Interviewer: The target is the flagellar secretion chaperone FliS from Betaproteobacteria: MFTTTLQPIEQYRQVGTATAVSQADPHRLVSLLFDGAIAAVLQARHAVLTGDIATKAAMVSKAMRIIDEGLKASLESRGDPALEENLRSLYEHMVSRLFIANLHNSEVPLTEVARLLGDLRSAWAQIAPKQEAAHADLHA

The starting binder is an antibody Fv: VH: QVQLVQSGAEVKKPGASVKVSCKAFGYDFTRYFTHWVRQAPGQGLEWVGWILPLVDLQNYAQKFQGRVTMTRDTSISTAYMELSRLRSDDTAVYYCARSAEEDDPFDIWGQGTMVTVSS VL: DIQMTQSPSSVSASVGDRVTIACRASESIGNNLNWYQQRPGKAPQLLIVAASNLHSGVPSRFSGSGSGTDFTLTINSLQPEDFATYYCQQYDLYQYTFGGGTKLEIK

Structure prediction before any mutation:
Amino acid sequence: MFTTTLQPIEQYRQVGTATAVSQADPHRLVSLLFDGAIAAVLQARHAVLTGDIATKAAMVSKAMRIIDEGLKASLESRGDPALEENLRSLYEHMVSRLFIANLHNSEVPLTEVARLLGDLRSAWAQIAPKQEAAHADLHA
Amino acid sequence: QVQLVQSGAEVKKPGASVKVSCKAFGYDFTRYFTHWVRQAPGQGLEWVGWILPLVDLQNYAQKFQGRVTMTRDTSISTAYMELSRLRSDDTAVYYCARSAEEDDPFDIWGQGTMVTVSS
Amino acid sequence: DIQMTQSPSSVSASVGDRVTIACRASESIGNNLNWYQQRPGKAPQLLIVAASNLHSGVPSRFSGSGSGTDFTLTINSLQPEDFATYYCQQYDLYQYTFGGGTKLEIK
Repeated sequence: MFTTTLQPIEQYRQVGTATAVSQADPHRLVSLLFDGAIAAVLQARHAVLTGDIATKAAMVSKAMRIIDEGLKASLESRGDPALEENLRSLYEHMVSRLFIANLHNSEVPLTEVARLLGDLRSAWAQIAPKQEAAHADLHA
Repeated sequence: QVQLVQSGAEVKKPGASVKVSCKAFGYDFTRYFTHWVRQAPGQGLEWVGWILPLVDLQNYAQKFQGRVTMTRDTSISTAYMELSRLRSDDTAVYYCARSAEEDDPFDIWGQGTMVTVSS
Repeated sequence: DIQMTQSPSSVSASVGDRVTIACRASESIGNNLNWYQQRPGKAPQLLIVAASNLHSGVPSRFSGSGSGTDFTLTINSLQPEDFATYYCQQYDLYQYTFGGGTKLEIK
């Protein structure tokens, strides 16, 4: 039996309670993790294409942490063990591709990961729980 | 009760830096993007960038890459924008604004902070 | 980078008139376009979401249309409070761009 595993997300949750406490929106949390990971990968790709090694390294590290510590951890106890294992393997593949992109300063794995994350983000948005649907009405 | 409150006006010399604050009230600051938008006198709106406090990730417009740094202090629900190596054409009102998701509009804006850069 | 072109840059009109403001994107953005109103000395305020959806509290005399590259804001039966500057805004790949603005002045 293990507790929540994500130091960056756990720290953000603890600090974010200053104005309003809401633990009831896990679907939205995952949506934001996808957004963060995609944005970091796109920034890393731009940095490779413009020769900015420092930004590339920082953004790859950020993307790997979001996937490893946020998205993978959010898979626990979701219902379908086979689906969870497939998604875990896909996230691990993405982290491996990000590592290779960083090592070789290559944009090709970054493009691959950005597309995969985008597809998952789109599929996640279509699986909206009742609470998320009500919240989404305020923005659409 | 949802609002963004910004720090007061700043007067700076060329070459200096300025740090503007934006404090959030009435919502979970970590669960929203905070954007910065500037407007030079008599000119249009120019997006500077955003911060996602949840994961401490920033994204800047190309024009500002290398001169802008966005940070946050989640314990006081406050975002910061620091612009360095100021030039006279950085004179503008700087707004903060929030969005809920990646393609959402900016539904709440701060009151603006005038930054004047002059010799 | 996607560029947004607003036209006209300014327009003079009378109370009761119908005004149409255009916004063109340099490439297709689907319906990822918002409209803002800015009164003199004030922060911008959200007007229209996703090309055509009125934000809460916005009068029905405002309407938006378009998709792809060509978008239109229409104000039917102008009121004194509608004399302001209007901005379109697009979103693409976590980046945002505003149009140059259209200033609506009383004739």

Where do they meet?

Designer: On a mostly helical surface of FliS. The structures and binding effects here may be plausible, but all are computed, not measured. H: and L: mark the antibody's heavy and light chains, each numbered sequentially, and target residues have no prefix.

CDR-H1 lies against R28, L29 and L32. CDR-H2 covers a largely nonpolar patch including L32, A39, M59 and I66. CDR-H3 meets the charged residues R28, D35 and R121, while CDR-L3 reaches the stretch from D35 to L42. Each design is compared with the template, meaning the best design so far.

Interviewer: What does H:A100L do in CDR-H3?

Designer: Predicted affinity decreases sharply. The alanine's backbone hydrogen-bonds to R28, whereas with leucine the antibody cannot be placed reliably. There may be too little room for a larger side chain.

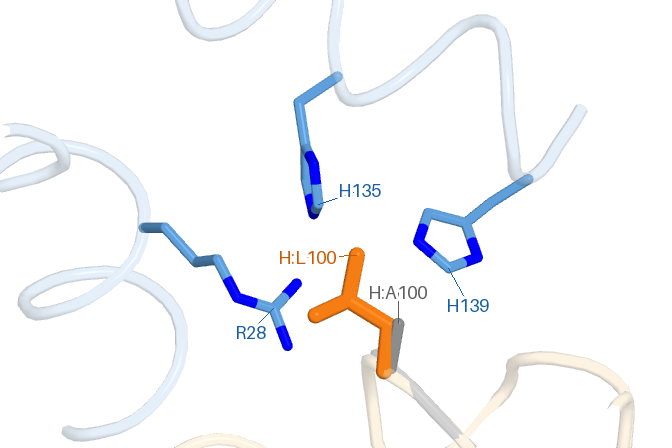
H:A100L is laid onto the template's pose, with the old side chain gray, the new one orange, and target residues R28, H135 and H139 blue. Each close-up shows one of several predicted models, with close polar atoms joined by dashes; the text counts only contacts that most of the models share.

Interviewer: And H:E102T, in the same loop?

Designer: It comes out ahead in the prediction and becomes the template. Glutamate rests against D35, putting two negative charges together. Threonine keeps that contact without the charge, which probably explains the gain. The pose shifts too, taking H:F33 off D35 and bringing H:E101 near it.

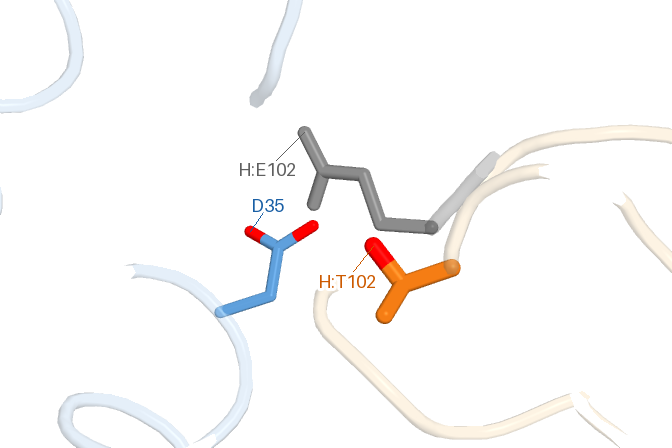
H:E102T is shown in the new pose beside target D35.

Interviewer: How does L:Y94S fare in CDR-L3?

Designer: The modelled interaction gets much weaker. Tyrosine hydrogen-bonds to D35 and lies across D35, I38, A39 and L42, while the serine design has no dependable pose. Serine keeps a hydroxyl but presumably lacks the reach and surface of the ring.

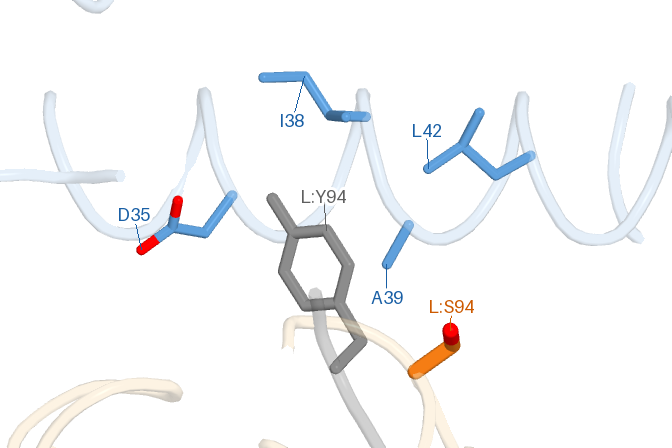
L:Y94S is overlaid on the template's pose with target D35, I38, A39 and L42.

Interviewer: What about H:L52I+H:V55P in CDR-H2?

Designer: That pair comes out behind in the prediction. H:L52 only grazes L32 and G36, and H:V55 sits against I66. Afterwards both new residues contact L32, in a different pose. Proline may reshape the loop by restricting its backbone, but the two effects cannot be separated.

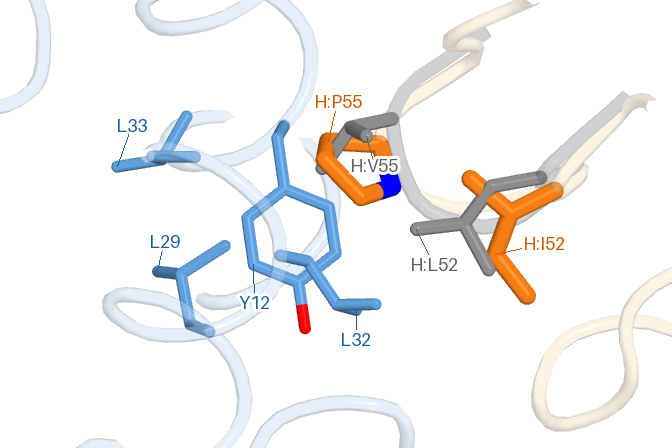
H:L52I+H:V55P appears in the new pose with target Y12, L29, L32 and L33.

Interviewer: What happens with L:A50S in CDR-L2?

Designer: Predicted affinity is essentially unchanged, so the template stays. Alanine touches I9, while serine has no consistent partner in the shifted pose. That contact seems to matter little.

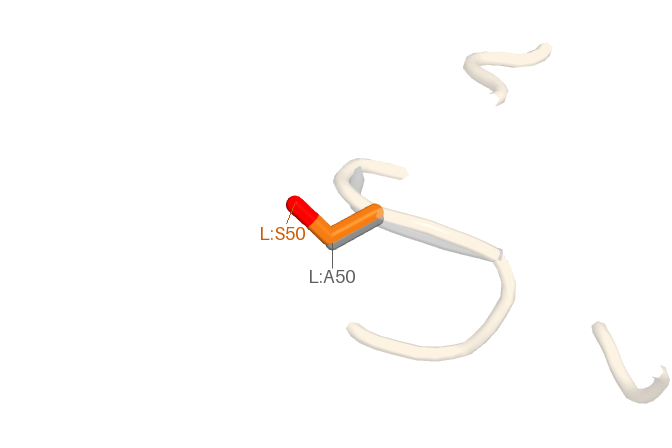
L:A50S is shown in the new pose, with no target residue close enough to draw.

Interviewer: And L:Y94N?

Designer: Predicted affinity decreases. Of the tyrosine's contacts, asparagine keeps only L42, and the hydrogen bond to D35 goes. The neighbouring L:L93 picks up I38 as the pose shifts, apparently too little to replace an aromatic ring lying along the helix.

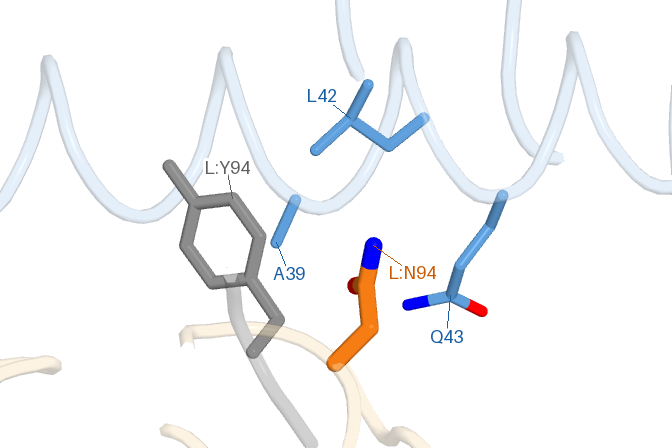
L:Y94N is drawn in the new pose with target A39, L42 and Q43.

Interviewer: How does H:A100V+H:T102E compare?

Designer: It falls far behind in the prediction. In the template, H:A100 touches V15 and bonds to R28 through its backbone, while H:T102 rests on D35. No trustworthy pose emerges for the pair. Added bulk at H:100 and the return of a negative charge near D35 could both contribute.

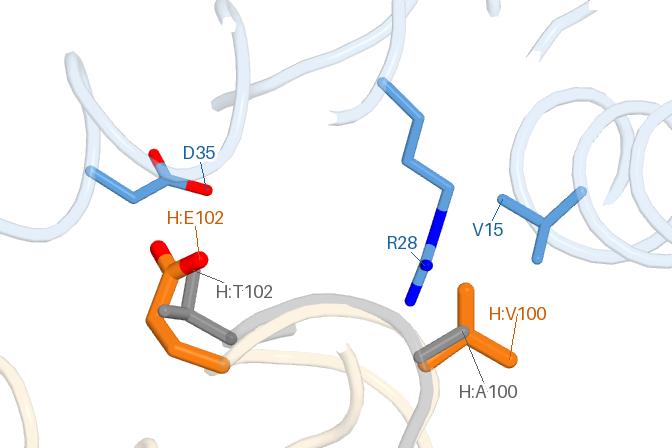
H:A100V+H:T102E is laid onto the template's pose near target V15, R28 and D35.

Interviewer: What does H:E101N do in CDR-H3?

Designer: The modelled interaction gets stronger, and this becomes the template. Glutamate touches Q11 and forms a salt bridge with R121, but also sits near the negative D35. In a shifted pose, asparagine just brushes R28, S31, L32, D35 and R121. Relief from repulsion seems to outweigh the lost contacts.

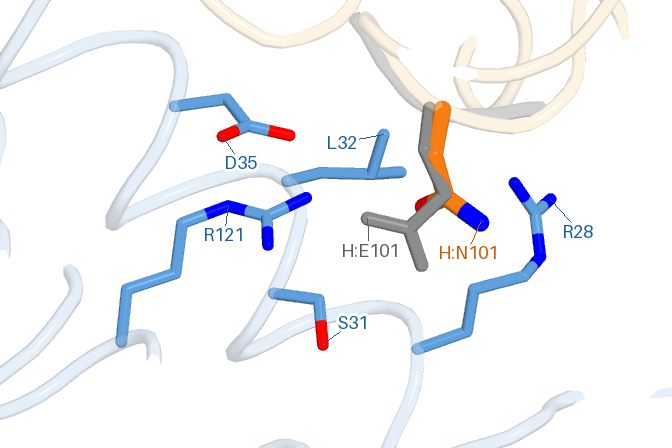
H:E101N appears in the new pose among target R28, S31, L32, D35 and R121.

Interviewer: And H:L54S+H:N101F?

Designer: There is a large decrease in predicted affinity. H:L54 in CDR-H2 nestles against L29, L32 and L33, whereas H:N101 hardly engages the target. With both mutated, the pose is uncertain. Serine may give up hydrophobic packing, and phenylalanine may suit the charged surroundings poorly, but neither is tested alone.

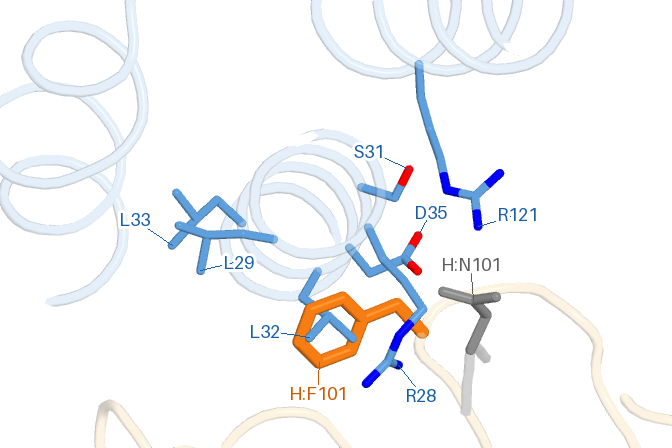
H:N101F is overlaid on the template's pose, with target residues including R28, L32, D35 and R121.

Interviewer: What about H:V55I?

Designer: It comes out far behind in the prediction. Like valine, isoleucine contacts I66 and makes a backbone hydrogen bond to K62. However, the pose shifts, H:R31 loses L29, and H:L57 loses A40. The extra carbon may nudge the antibody out of place, though these changes hardly explain so large a drop.

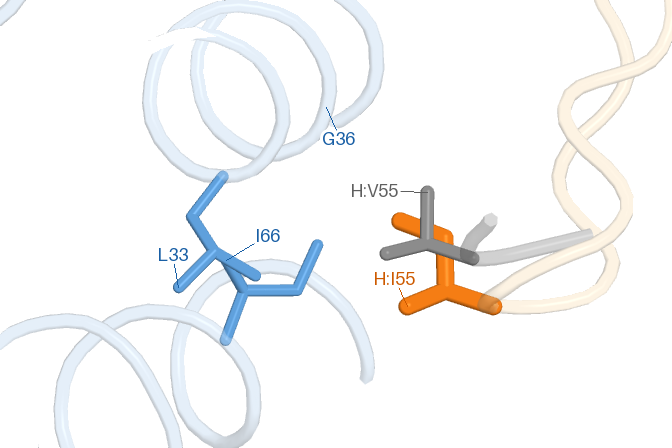
H:V55I is shown with target L33, G36 and I66.

Interviewer: How does H:R31E+H:T102Y fare?

Designer: Predicted affinity increases, and both mutations enter the template. In CDR-H1, glutamate keeps the arginine's backbone bond to R28 and its contact with L29, trading L32 for A24. In CDR-H3, tyrosine only skims D35 and R121, where threonine rests on D35. The pose shifts, and H:Y32 leaves R28. Replacing a positive charge with a negative one near R28 plausibly helps, but the credit belongs to the pair.

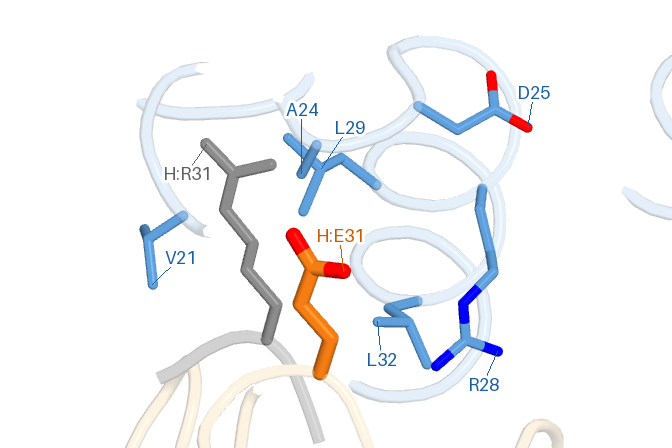
H:R31E is drawn with target V21, A24, D25, R28, L29 and L32.

Interviewer: What happens with H:L52Q?

Designer: The modelled interaction gets weaker. Glutamine presses on L32, which leucine only grazes, and CDR-H2 settles differently: H:V55 gains L32, H:L57 gains I66, and H:N59 gains A39. Meanwhile H:V55 loses both I66 and its bond to K62, and H:E31 loses L29. The new contacts appear to be worth less than those they displace.

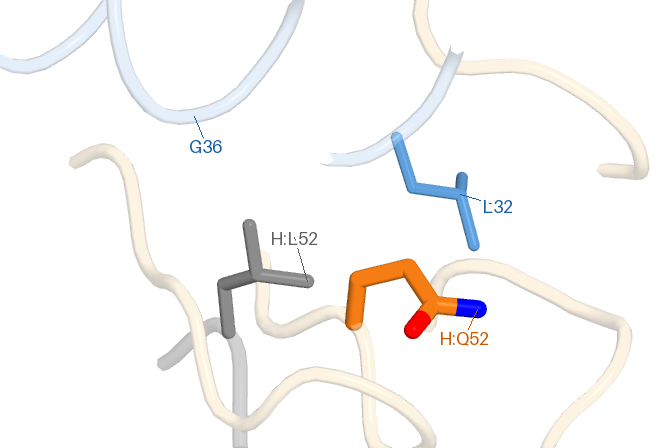
H:L52Q is shown beside target L32 and G36.

Interviewer: And H:A100V by itself?

Designer: Predicted affinity decreases steeply. The backbone bond to R28 survives, but the pose shifts. Although H:N59 gains Q43 and H:N101 bonds to R28, H:F33 loses L32 and L:Y94 loses its hydrogen bond to D35. Together with the leucine result, this suggests that H:100 must stay small for the other loops to seat well.

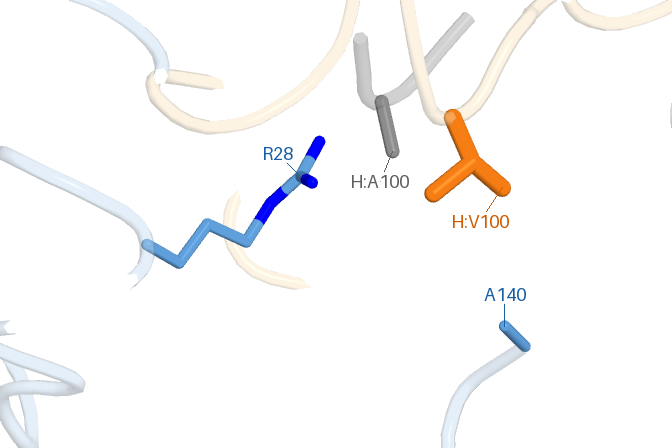
H:A100V appears with target R28 and A140.

Interviewer: What does H:E31W+H:D103T do?

Designer: The prediction puts it far behind. Tryptophan keeps the glutamate's contacts and adds packing against R28 and L32. In CDR-H3, H:D103 forms a salt bridge with R121, while threonine finds no lasting partner. As the pose shifts, H:N59 gains Q43 and H:F33 loses L32. The lost bridge may be responsible, but so may the bulk or lost charge at H:31.

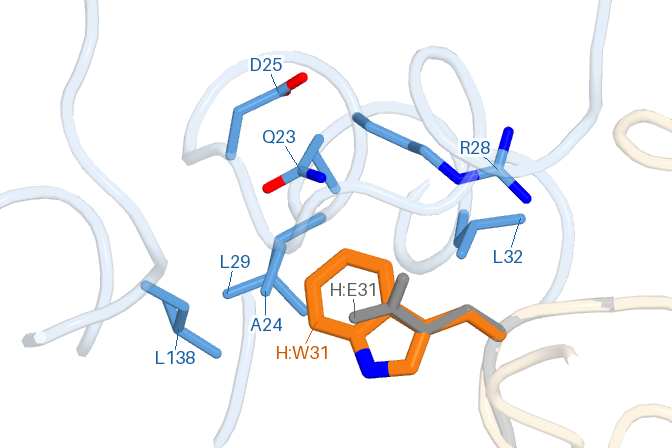
H:E31W is shown in the new pose, with target residues including A24, R28, L29 and L32.

Interviewer: How about H:D103N?

Designer: This weakens the modelled interaction. Asparagine has nearly the shape of aspartate but no charge, and it loses the R121 salt bridge without finding another partner. In the shifted pose, H:N59 reaches Q43 and H:N101 bonds to R28, yet the design still trails, which suggests that the charge itself matters.

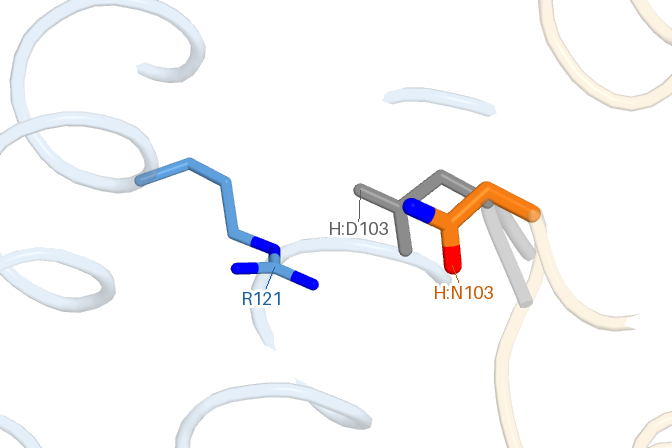
H:D103N is drawn beside target R121.

Interviewer: And H:V55A?

Designer: Predicted affinity decreases greatly. Valine contacts I66 and bonds to K62 through its backbone, but the alanine design cannot be positioned with confidence. Since the larger isoleucine also does badly, this spot seems to need a close match in size.

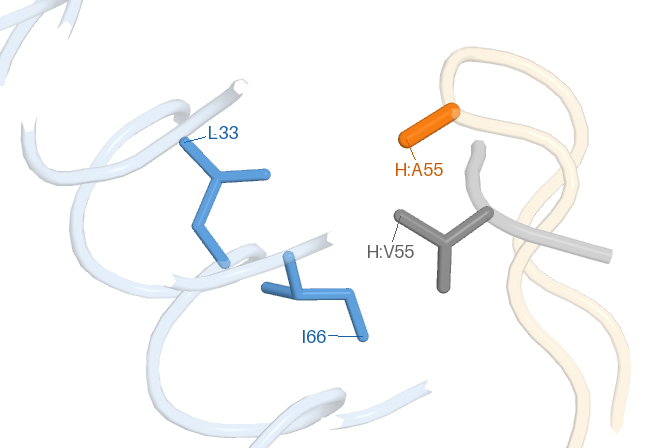
H:V55A appears with target L33 and I66.

Interviewer: What happens with L:Y94K?

Designer: The modelled interaction becomes far weaker. Lysine could in principle pair with D35, but it touches only L42, giving up the tyrosine's hydrogen bond and other packing. H:L57 gains K62 as the pose shifts. As with serine and asparagine, the likely problem is the missing ring with a hydroxyl at its tip.

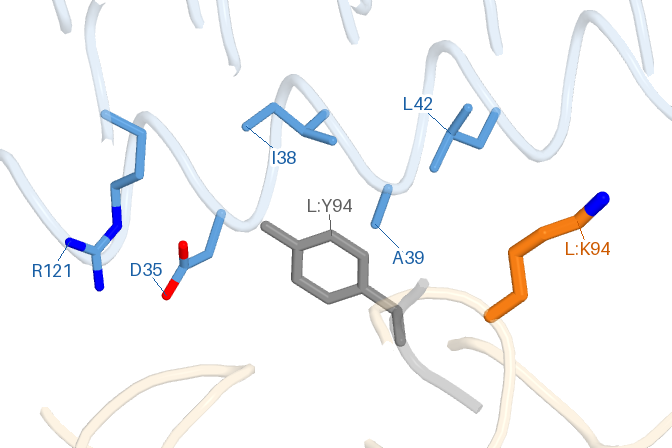
L:Y94K is shown with target D35, I38, A39, L42 and R121.

Interviewer: Which design is best overall?

Designer: The one carrying H:R31E+H:E101N+H:E102Y relative to the start. It comes out far ahead of the starting antibody in the prediction, with a confidently modelled interface. Its sequence is: VH: QVQLVQSGAEVKKPGASVKVSCKAFGYDFTEYFTHWVRQAPGQGLEWVGWILPLVDLQNYAQKFQGRVTMTRDTSISTAYMELSRLRSDDTAVYYCARSANYDDPFDIWGQGTMVTVSS VL: DIQMTQSPSSVSASVGDRVTIACRASESIGNNLNWYQQRPGKAPQLLIVAASNLHSGVPSRFSGSGSGTDFTLTINSLQPEDFATYYCQQYDLYQYTFGGGTKLEIK

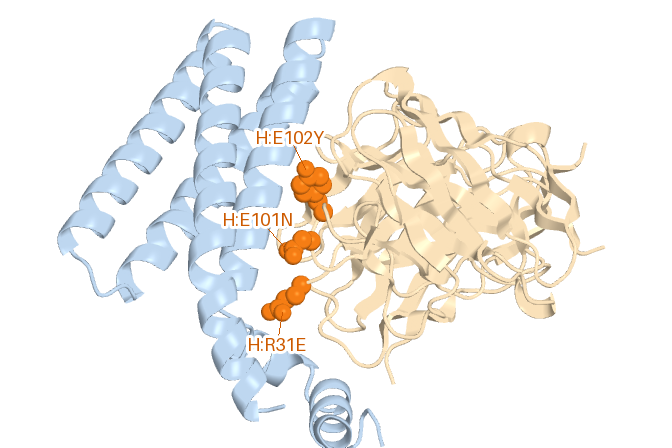
The whole final complex has the target in pale blue and the binder in pale orange, with side chains that differ from the start as orange spheres.

Interviewer: So what does this target want from a binder?

Designer: The predictions favor snug nonpolar packing along its helices. That means tyrosine at L:94, spanning D35 to L42, and valine at H:55 against I66. H:F33, H:W50, H:L54 and H:L57 add packing around L32 and A39, though none is tested alone. Backbone hydrogen bonds tie H:E31 and H:A100 to R28, H:V55 and H:D56 to K62, and H:Q58 to Q43.

They also favor carefully placed charge: aspartate at H:103 for R121, but neutral residues at H:101 and H:102 near D35. Glutamate at H:31 is supported in combination with tyrosine at H:102. They argue against enlarging H:A100, resizing H:V55, putting glutamine at H:52 or removing the ring of L:Y94, even when new contacts appear elsewhere.